The target is a helix-turn-helix transcriptional regulator from Myxococcales, possibly just one domain of it.

Target sequence: MPKGEDGVCVVERRLALLAGRFRAEILKALEQGEVHFNALKRLTGASANSLTRQVRALEEEGLVTSRRETRWGRNQYALTEAGRRTLAILDAVAKLPGP

Starting minibinder sequence: NLSDRPLTADEALDELDKASDAAGVDGMASFFRLVKRQGHTPSQLASIRDATFMRYGENVADLFDEVIA

Co-folded model of the target and the binder:
């Protein structure tokens, strides 16, 4: 198992990232295309503060990105390629045999 | 009346949207001047700044910083 700079298994670190509140839900919400911040709030039920923390964490890890049409316009959030692959893995995990 | 008391980040985003729709960047600047006057704590301002950044990006967040300073 590859280890990162802090000696922690890369898989373990990635799983810890995805276990954060609303994070899987945010990735799922972005599956069908770009979404504005308020739409993410609505879909997750998160406060602005909570959603900010969770989206920033996903952006820092390269799973989510943002763009805007104009300098002063609203951000639209989207999955990166890594984010799409991560969501596909989460979907596969959800299909594992359960109790 | 939201102008008479400190705003939560959620309230500020709603008001920022209205200001942007009404007058674009000039509306947003006017709203941030109102926020400056309303007696927000540093923590409350940080929350509004962070939400502004997430909703509108760096340029509008920089405008917030310029006005609040």
């Amino acid at each position: 198992m590859p280890k990162g700079e802090d000696g922690v298994c890369v898989v373990e670190r990635r799983l810890a990232l995805l276990a954060g509140r609303f994070r899987a839900e945010i990735l799922k919400a972005l599956e069908q295309g770009e979404v504005h911040f308020n739409a993410l709030k609505r879909l997750t039920g998160a406060s602005a503060n909570s959603l900010t923390r969770q989206v920033r964490a996903l952006e820092e890890e390269g799973l989510v990105t943002s763009r805007r049409e104009t300098r002063w316009g609203r951000n639209q959030y989207a999955l990166t390629e890594a984010g799409r692959r991560t969501l596909a893995i989460l979907d596969a995990v959800a299909k594992l045999p359960g109790p | 009346n939201l102008s008479d008391r400190p705003l939560t980040a959620d309230e500020a985003l709603d008001e920022l949207d209205k200001a942007s729709d009404a007058a674009g960047v000039d509306g947003m600047a006017s709203f941030f001047r109102l926020v400056k006057r309303q007696g927000h704590t540093p923590s409350q301002l940080a929350s509004i700044r962070d939400a502004t950044f997430m909703r509108y990006g760096e340029n509008v967040a920089d405008l917030f910083d310029e006005v609040i300073a």

All structures and binding effects described here come from computation rather than measurement.

The first step makes the edit S47Q in binder helix 3, and predicted affinity stays about the same. The serine only grazes target N49, whereas the longer glutamine lies against it and forms a hydrogen bond. Elsewhere, binder R55 loses its hydrogen bond to target N38, which may offset the gain. The starting design remains the reference, the best design so far and the one on which the next edit is made.

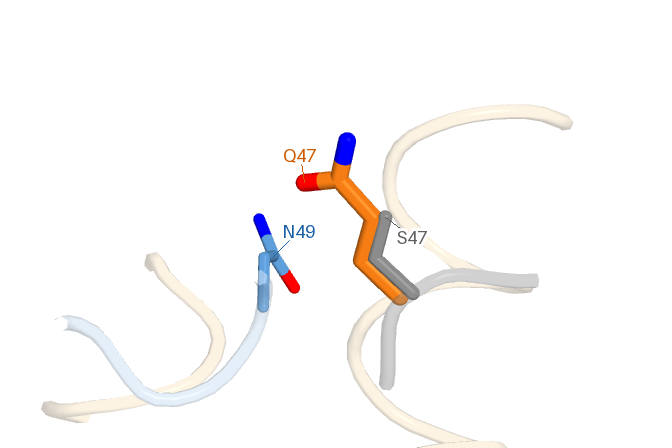
Binder edit S47Q beside target N49, with the old side chain in gray, the new one in orange and target residues in blue. Each close-up shows one of several predicted models, with close polar atoms joined by dashes; some don't hold up in repeat predictions, and the text doesn't count them.

With N59F, in binder helix 4, the design is predicted to bind worse. The asparagine donates a hydrogen bond to the backbone of target R71 and rests against that residue and W72, both in a loop. Phenylalanine is bulkier and cannot make this bond, a plausible reason for the decline, although the variant cannot be placed reliably enough to confirm it. The binder keeps N59.

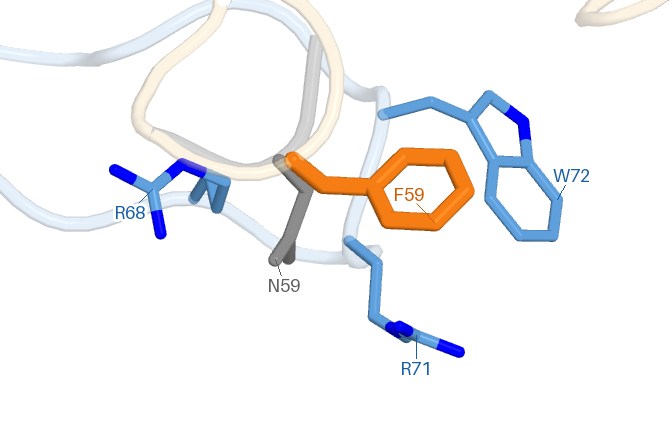
Binder edit N59F with target R68, R71 and W72.

The next step pairs D21N in binder helix 1 with S47T in helix 3, and the combination is expected to reduce affinity. In the reference, binder D21 forms a salt bridge with target R74, while binder S47 hardly reaches target N49. A neutral amide cannot preserve the salt bridge, which makes D21N the likelier cause. However, the edits are not separated and the variant's binding mode is uncertain. Both are dropped.

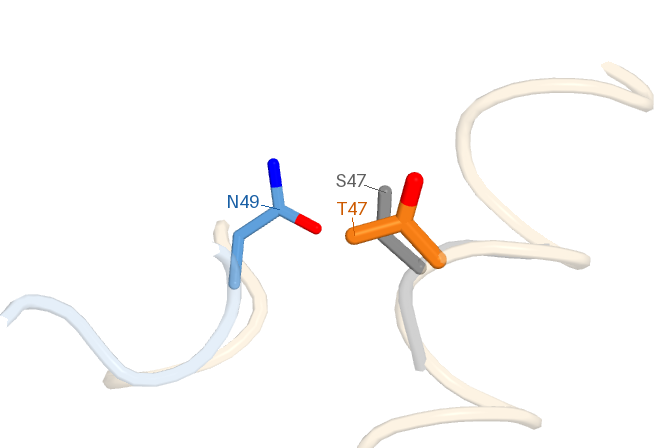
Binder edit S47T, one of the pair, beside target N49.

A9L, in binder helix 1, is computed to be roughly neutral. Leucine fits against target A48 and N49, which alanine only brushes. At the same time, binder D10 loses its packing with target A48, binder L13 with target F37, and binder R55 with target N38. The larger side chain seems to trade existing contacts for new ones, and the reference is unchanged.

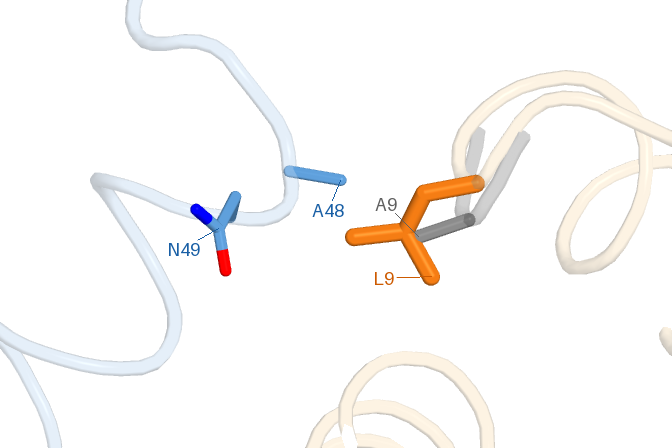
Binder edit A9L with target A48 and N49.

Predicted affinity changes little with D50N in binder helix 3. The aspartate lies against target R56 and forms a salt bridge with it, and asparagine keeps the size but removes the charge. This hints that the salt bridge contributes little, though the variant has no dependable modelled position to show what replaces it. D50 stays.

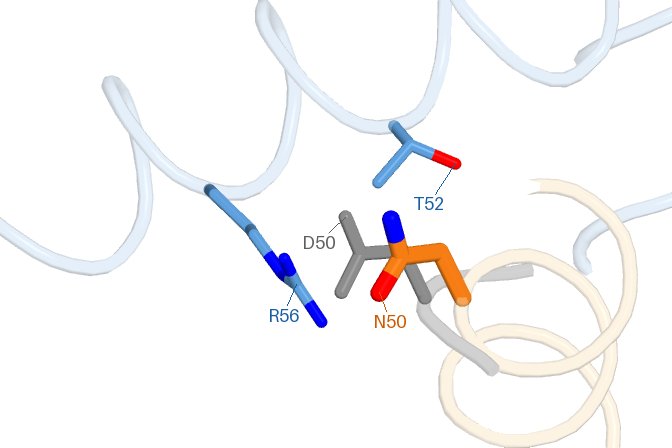
Binder edit D50N with target T52 and R56.

Further along binder helix 3, F53Y is predicted to bind about as well as the reference. Both residues make a hydrogen bond to target N75 through their backbone, and the added hydroxyl finds no steady partner on the target. The edit is not kept.

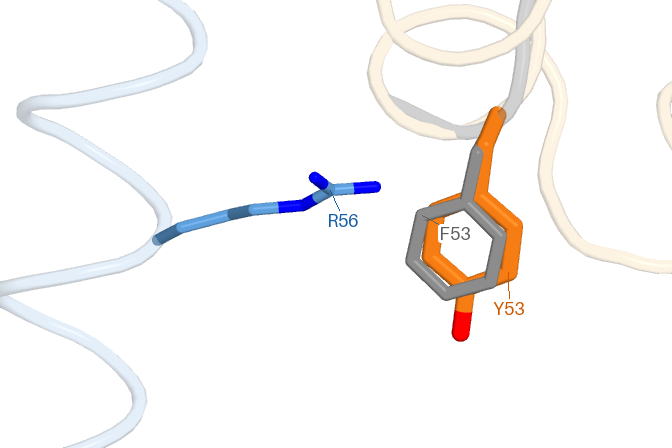
Binder edit F53Y near target R56.

M54Q, also in binder helix 3, is expected to enhance affinity. Methionine nestles among target F37, T52, V55, R56 and Y77. Glutamine retains the packing with T52 and R56, keeps the backbone hydrogen bonds to target N75 and Y77, and adds a hydrogen bond to target E59.

The changes extend to binder D10 in helix 1, which leaves target K41 and A48 to contact target N49 and form a salt bridge with target R53. The benefit may therefore come from the new polar contact or from this wider rearrangement, and it need not mean that the pocket prefers a polar residue. The M54Q design becomes the reference.

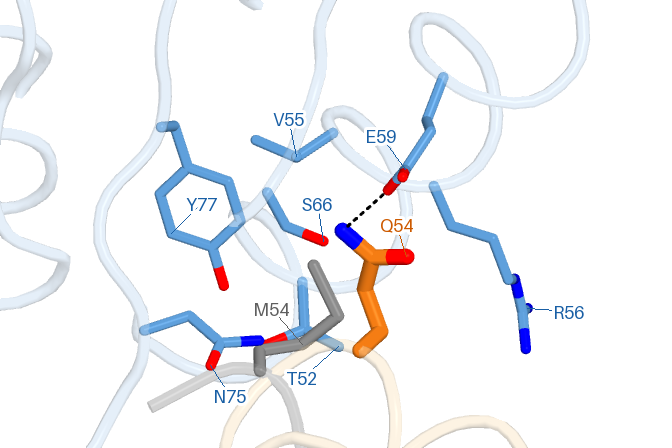
Binder edit M54Q with target T52, V55, R56, E59, S66, N75 and Y77.

When Y56F in binder helix 3 is combined with V60I in helix 4, predicted affinity decreases sharply. Binder Y56 lies along target G73 and R74 and hydrogen-bonds to R74, while binder V60 sits against target W72. The edits remove the tyrosine hydroxyl and add bulk beside the tryptophan. Either could be responsible, and no trustworthy arrangement of the complex emerges to distinguish them. Neither is carried forward.

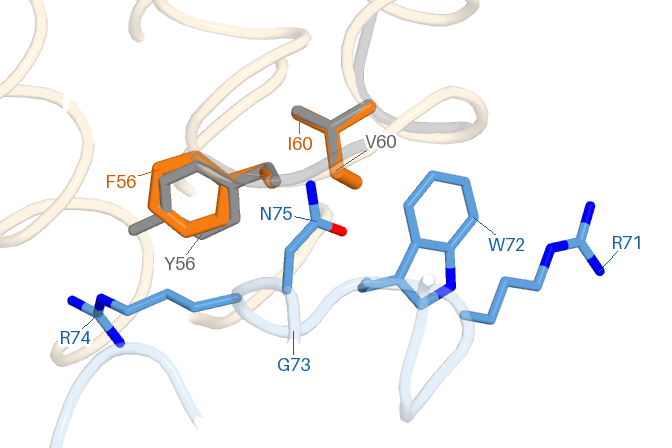
Binder edits Y56F and V60I, with the variant laid onto the earlier design's pose, among target R71, W72, G73, R74 and N75.

The following step makes the neighboring helix 3 edits R55E and Y56F, and the variant is predicted to bind much more weakly. In the reference, binder R55 touches target F37 and A48 and hydrogen-bonds to target N49, T52 and the backbone of A48. The variant reverses that charge and again removes the hydroxyl of binder Y56, and its placement on the target is unresolved. Sharing Y56F with the previous step casts suspicion on that edit without isolating it. The reference stays as it is.

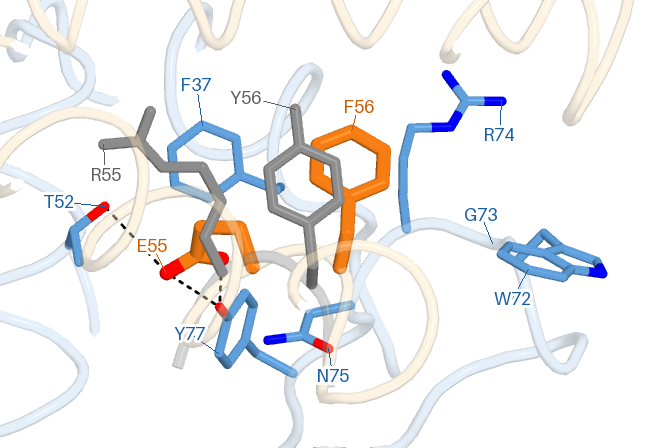
Binder edits R55E and Y56F with target F37, T52, W72, G73, R74, N75 and Y77.

Y56E on its own is computed to be strongly unfavorable. Glutamate could in principle pair with target R74, but it lacks the flat ring that lies along target G73 and R74, and the variant settles into no convincing binding mode. Together with the phenylalanine variants, this suggests that the position needs both the ring and the hydroxyl of tyrosine. Y56 is retained.

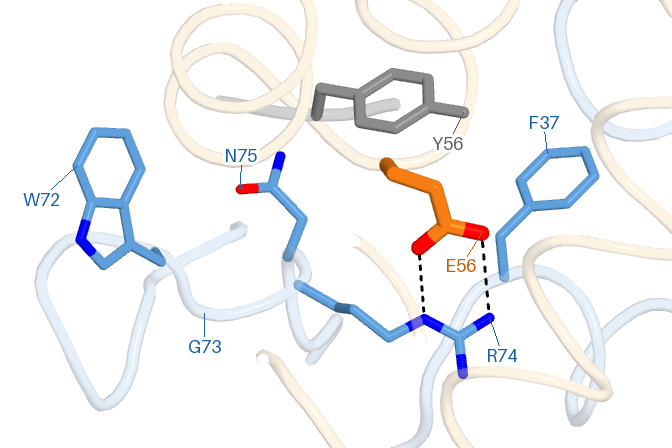
Binder edit Y56E with target F37, W72, G73, R74 and N75.

With R55E as the only edit, the design is predicted to bind much more tightly. The binder shifts on the target, and the arginine's contacts with target A48, N49 and T52 give way to a new set. Glutamate tucks against target H36, F37, N38 and R74, hydrogen-bonds to H36 and to the backbone of F37 and N38, and forms a salt bridge with R74. The backbone-to-backbone hydrogen bond with target N75 persists. Binder D10 returns from target N49 and R53 to K41 and A48, and binder L13 packs against target F37.

Target N38 lies at the start of a helix, where exposed backbone NH groups suit a carboxylate. That geometry and the nearby positive charge of target R74 probably explain the gain. Since adding Y56F to this same edit gives a far weaker prediction, the tyrosine hydroxyl also appears essential alongside E55. The design carrying M54Q and R55E is the new reference.

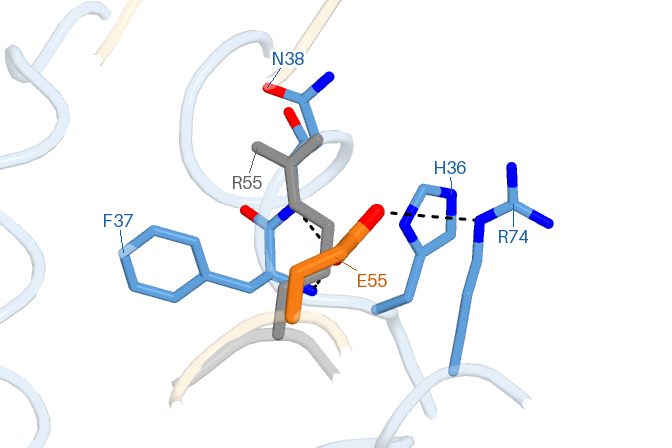
Binder edit R55E, with the old binder laid onto the new pose, among target H36, F37, N38 and R74.

F53E, in binder helix 3, is expected to reduce affinity. The backbone hydrogen bond to target N75 survives, so the contacts do not explain the result. Because tyrosine is tolerated here, an aromatic ring may help hold this part of the binder in shape. The reference keeps F53.

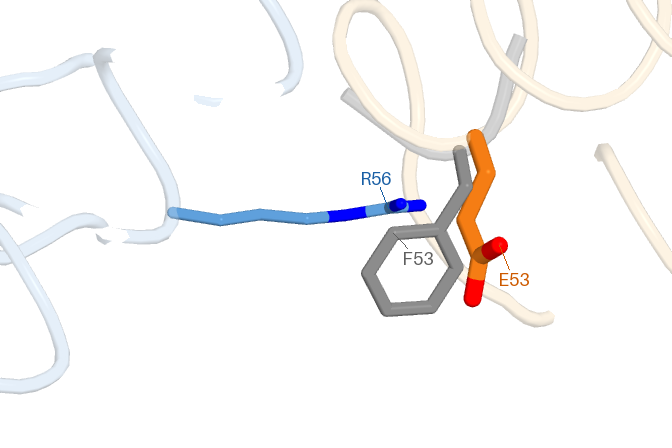
Binder edit F53E near target R56.

The next step combines Q54M in binder helix 3 with V60A in helix 4, and predicted affinity increases. In the current reference, binder Q54 touches target F37 and T52 and hydrogen-bonds to Y77, but no longer bonds to target E59. Methionine gives up the side-chain hydrogen bond, keeps the backbone bonds to target N75 and Y77, and fills the pocket lined by target F37, T52, V55, R56 and Y77. Alanine makes only faint contact with target W72, but binder M28 in helix 2 now packs against that ring.

The gain could reflect a fuller pocket, a better fit around the tryptophan, or both, as neither edit is tested alone on this reference. Glutamine's earlier advantage arises alongside binder R55, so the preference at position 54 may depend on its neighbor. Both edits are carried into the reference.

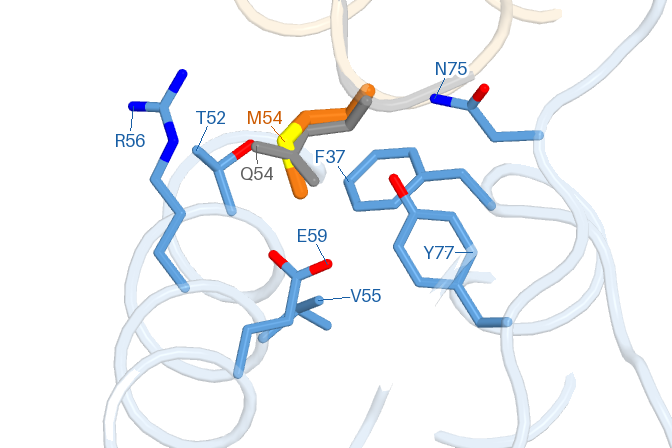
Binder edit Q54M, one of the pair, with target F37, T52, V55, R56, E59, N75 and Y77.

S47D, in binder helix 3, leaves predicted affinity essentially unchanged. Like glutamine in the first step, aspartate turns a glancing contact with target N49 into packing and a hydrogen bond. A polar contact at this edge may be worth little more than the bonds to water that it replaces. The serine stays.

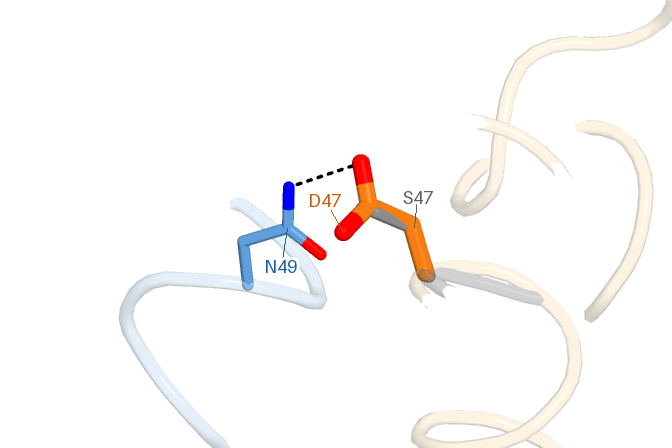
Binder edit S47D beside target N49.

In binder helix 1, K18R is computed to make no appreciable difference. The positive charge is conserved, and neither side chain has a lasting contact with the target. The edit is not adopted.

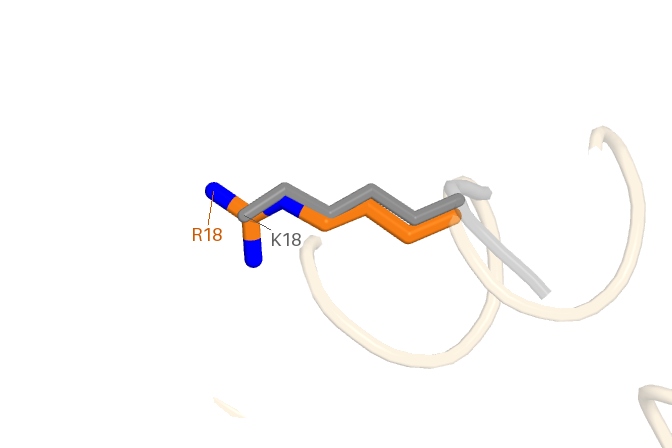
Binder edit K18R, with no target residue close enough to be drawn.

With E58R in binder helix 4, the design is predicted to bind much as before. Glutamate and arginine each make only marginal contact with target R68, probably too little for even a charge reversal to matter. The reference is unchanged.

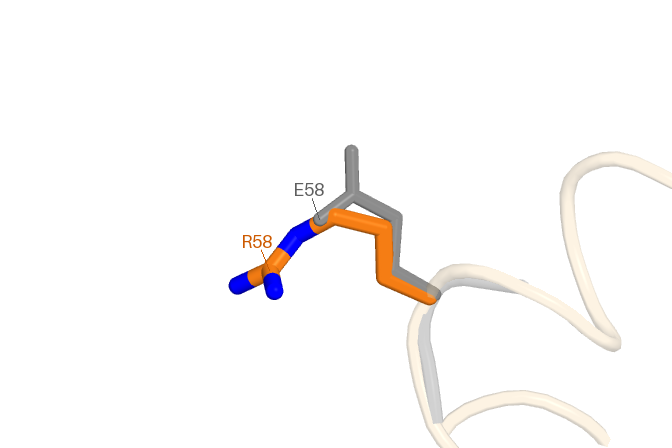
Binder edit E58R, with no target residue near enough to be shown.

The best design overall is the one from the Q54M and V60A step. With methionine restored at position 54, it differs from the start only by R55E and V60A. It is predicted to bind far better than the starting design, and its interface is modelled with confidence.

Final minibinder sequence: NLSDRPLTADEALDELDKASDAAGVDGMASFFRLVKRQGHTPSQLASIRDATFMEYGENAADLFDEVIA

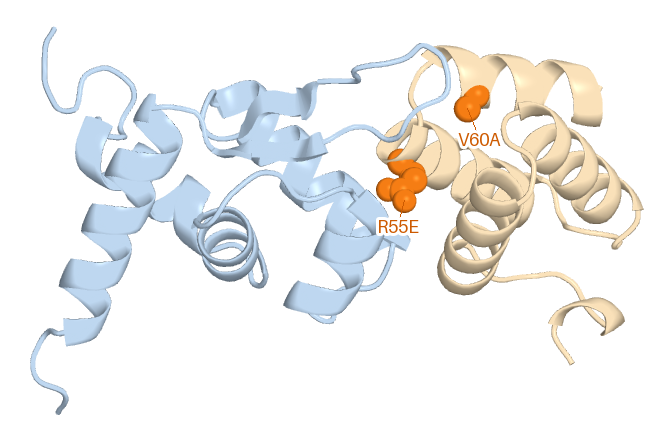
The whole final complex, with the target in pale blue, the binder in pale orange and the side chains that differ from the start as orange spheres.

Against this target, the predictions favor an interface centered on binder positions 53 to 56, whose backbone hydrogen-bonds to target N75 and Y77. Position 55 is best served by glutamate, which engages target H36, R74 and the backbone of F37 and N38. Position 56 needs tyrosine against target G73 and R74, and position 53 does better with an aromatic residue than with glutamate. At position 54, the best design fills the pocket between target F37 and Y77 with methionine, although glutamine is favored when the binder has R55.

Around this core, the best design surrounds target W72 with nonpolar binder residues V25, M28 and L63, leaves a small alanine at position 60, and bonds binder N59 to the backbone of target R71. Acidic side chains meet the target's basic ones: binder D10 with target K41, binder D17 and D21 with target R74, and binder D50 with target R56, though that last pair may be dispensable. Binder L13 adds packing against target F37, N38 and K41.

The predictions argue against replacing binder Y56, putting a bulky ring at position 59 or placing an acid at 53, and less certainly against neutralizing binder D21. Extra contacts with target N49 from binder positions 9 and 47 bring no computed gain, and neither do the edits at peripheral positions 18 and 58.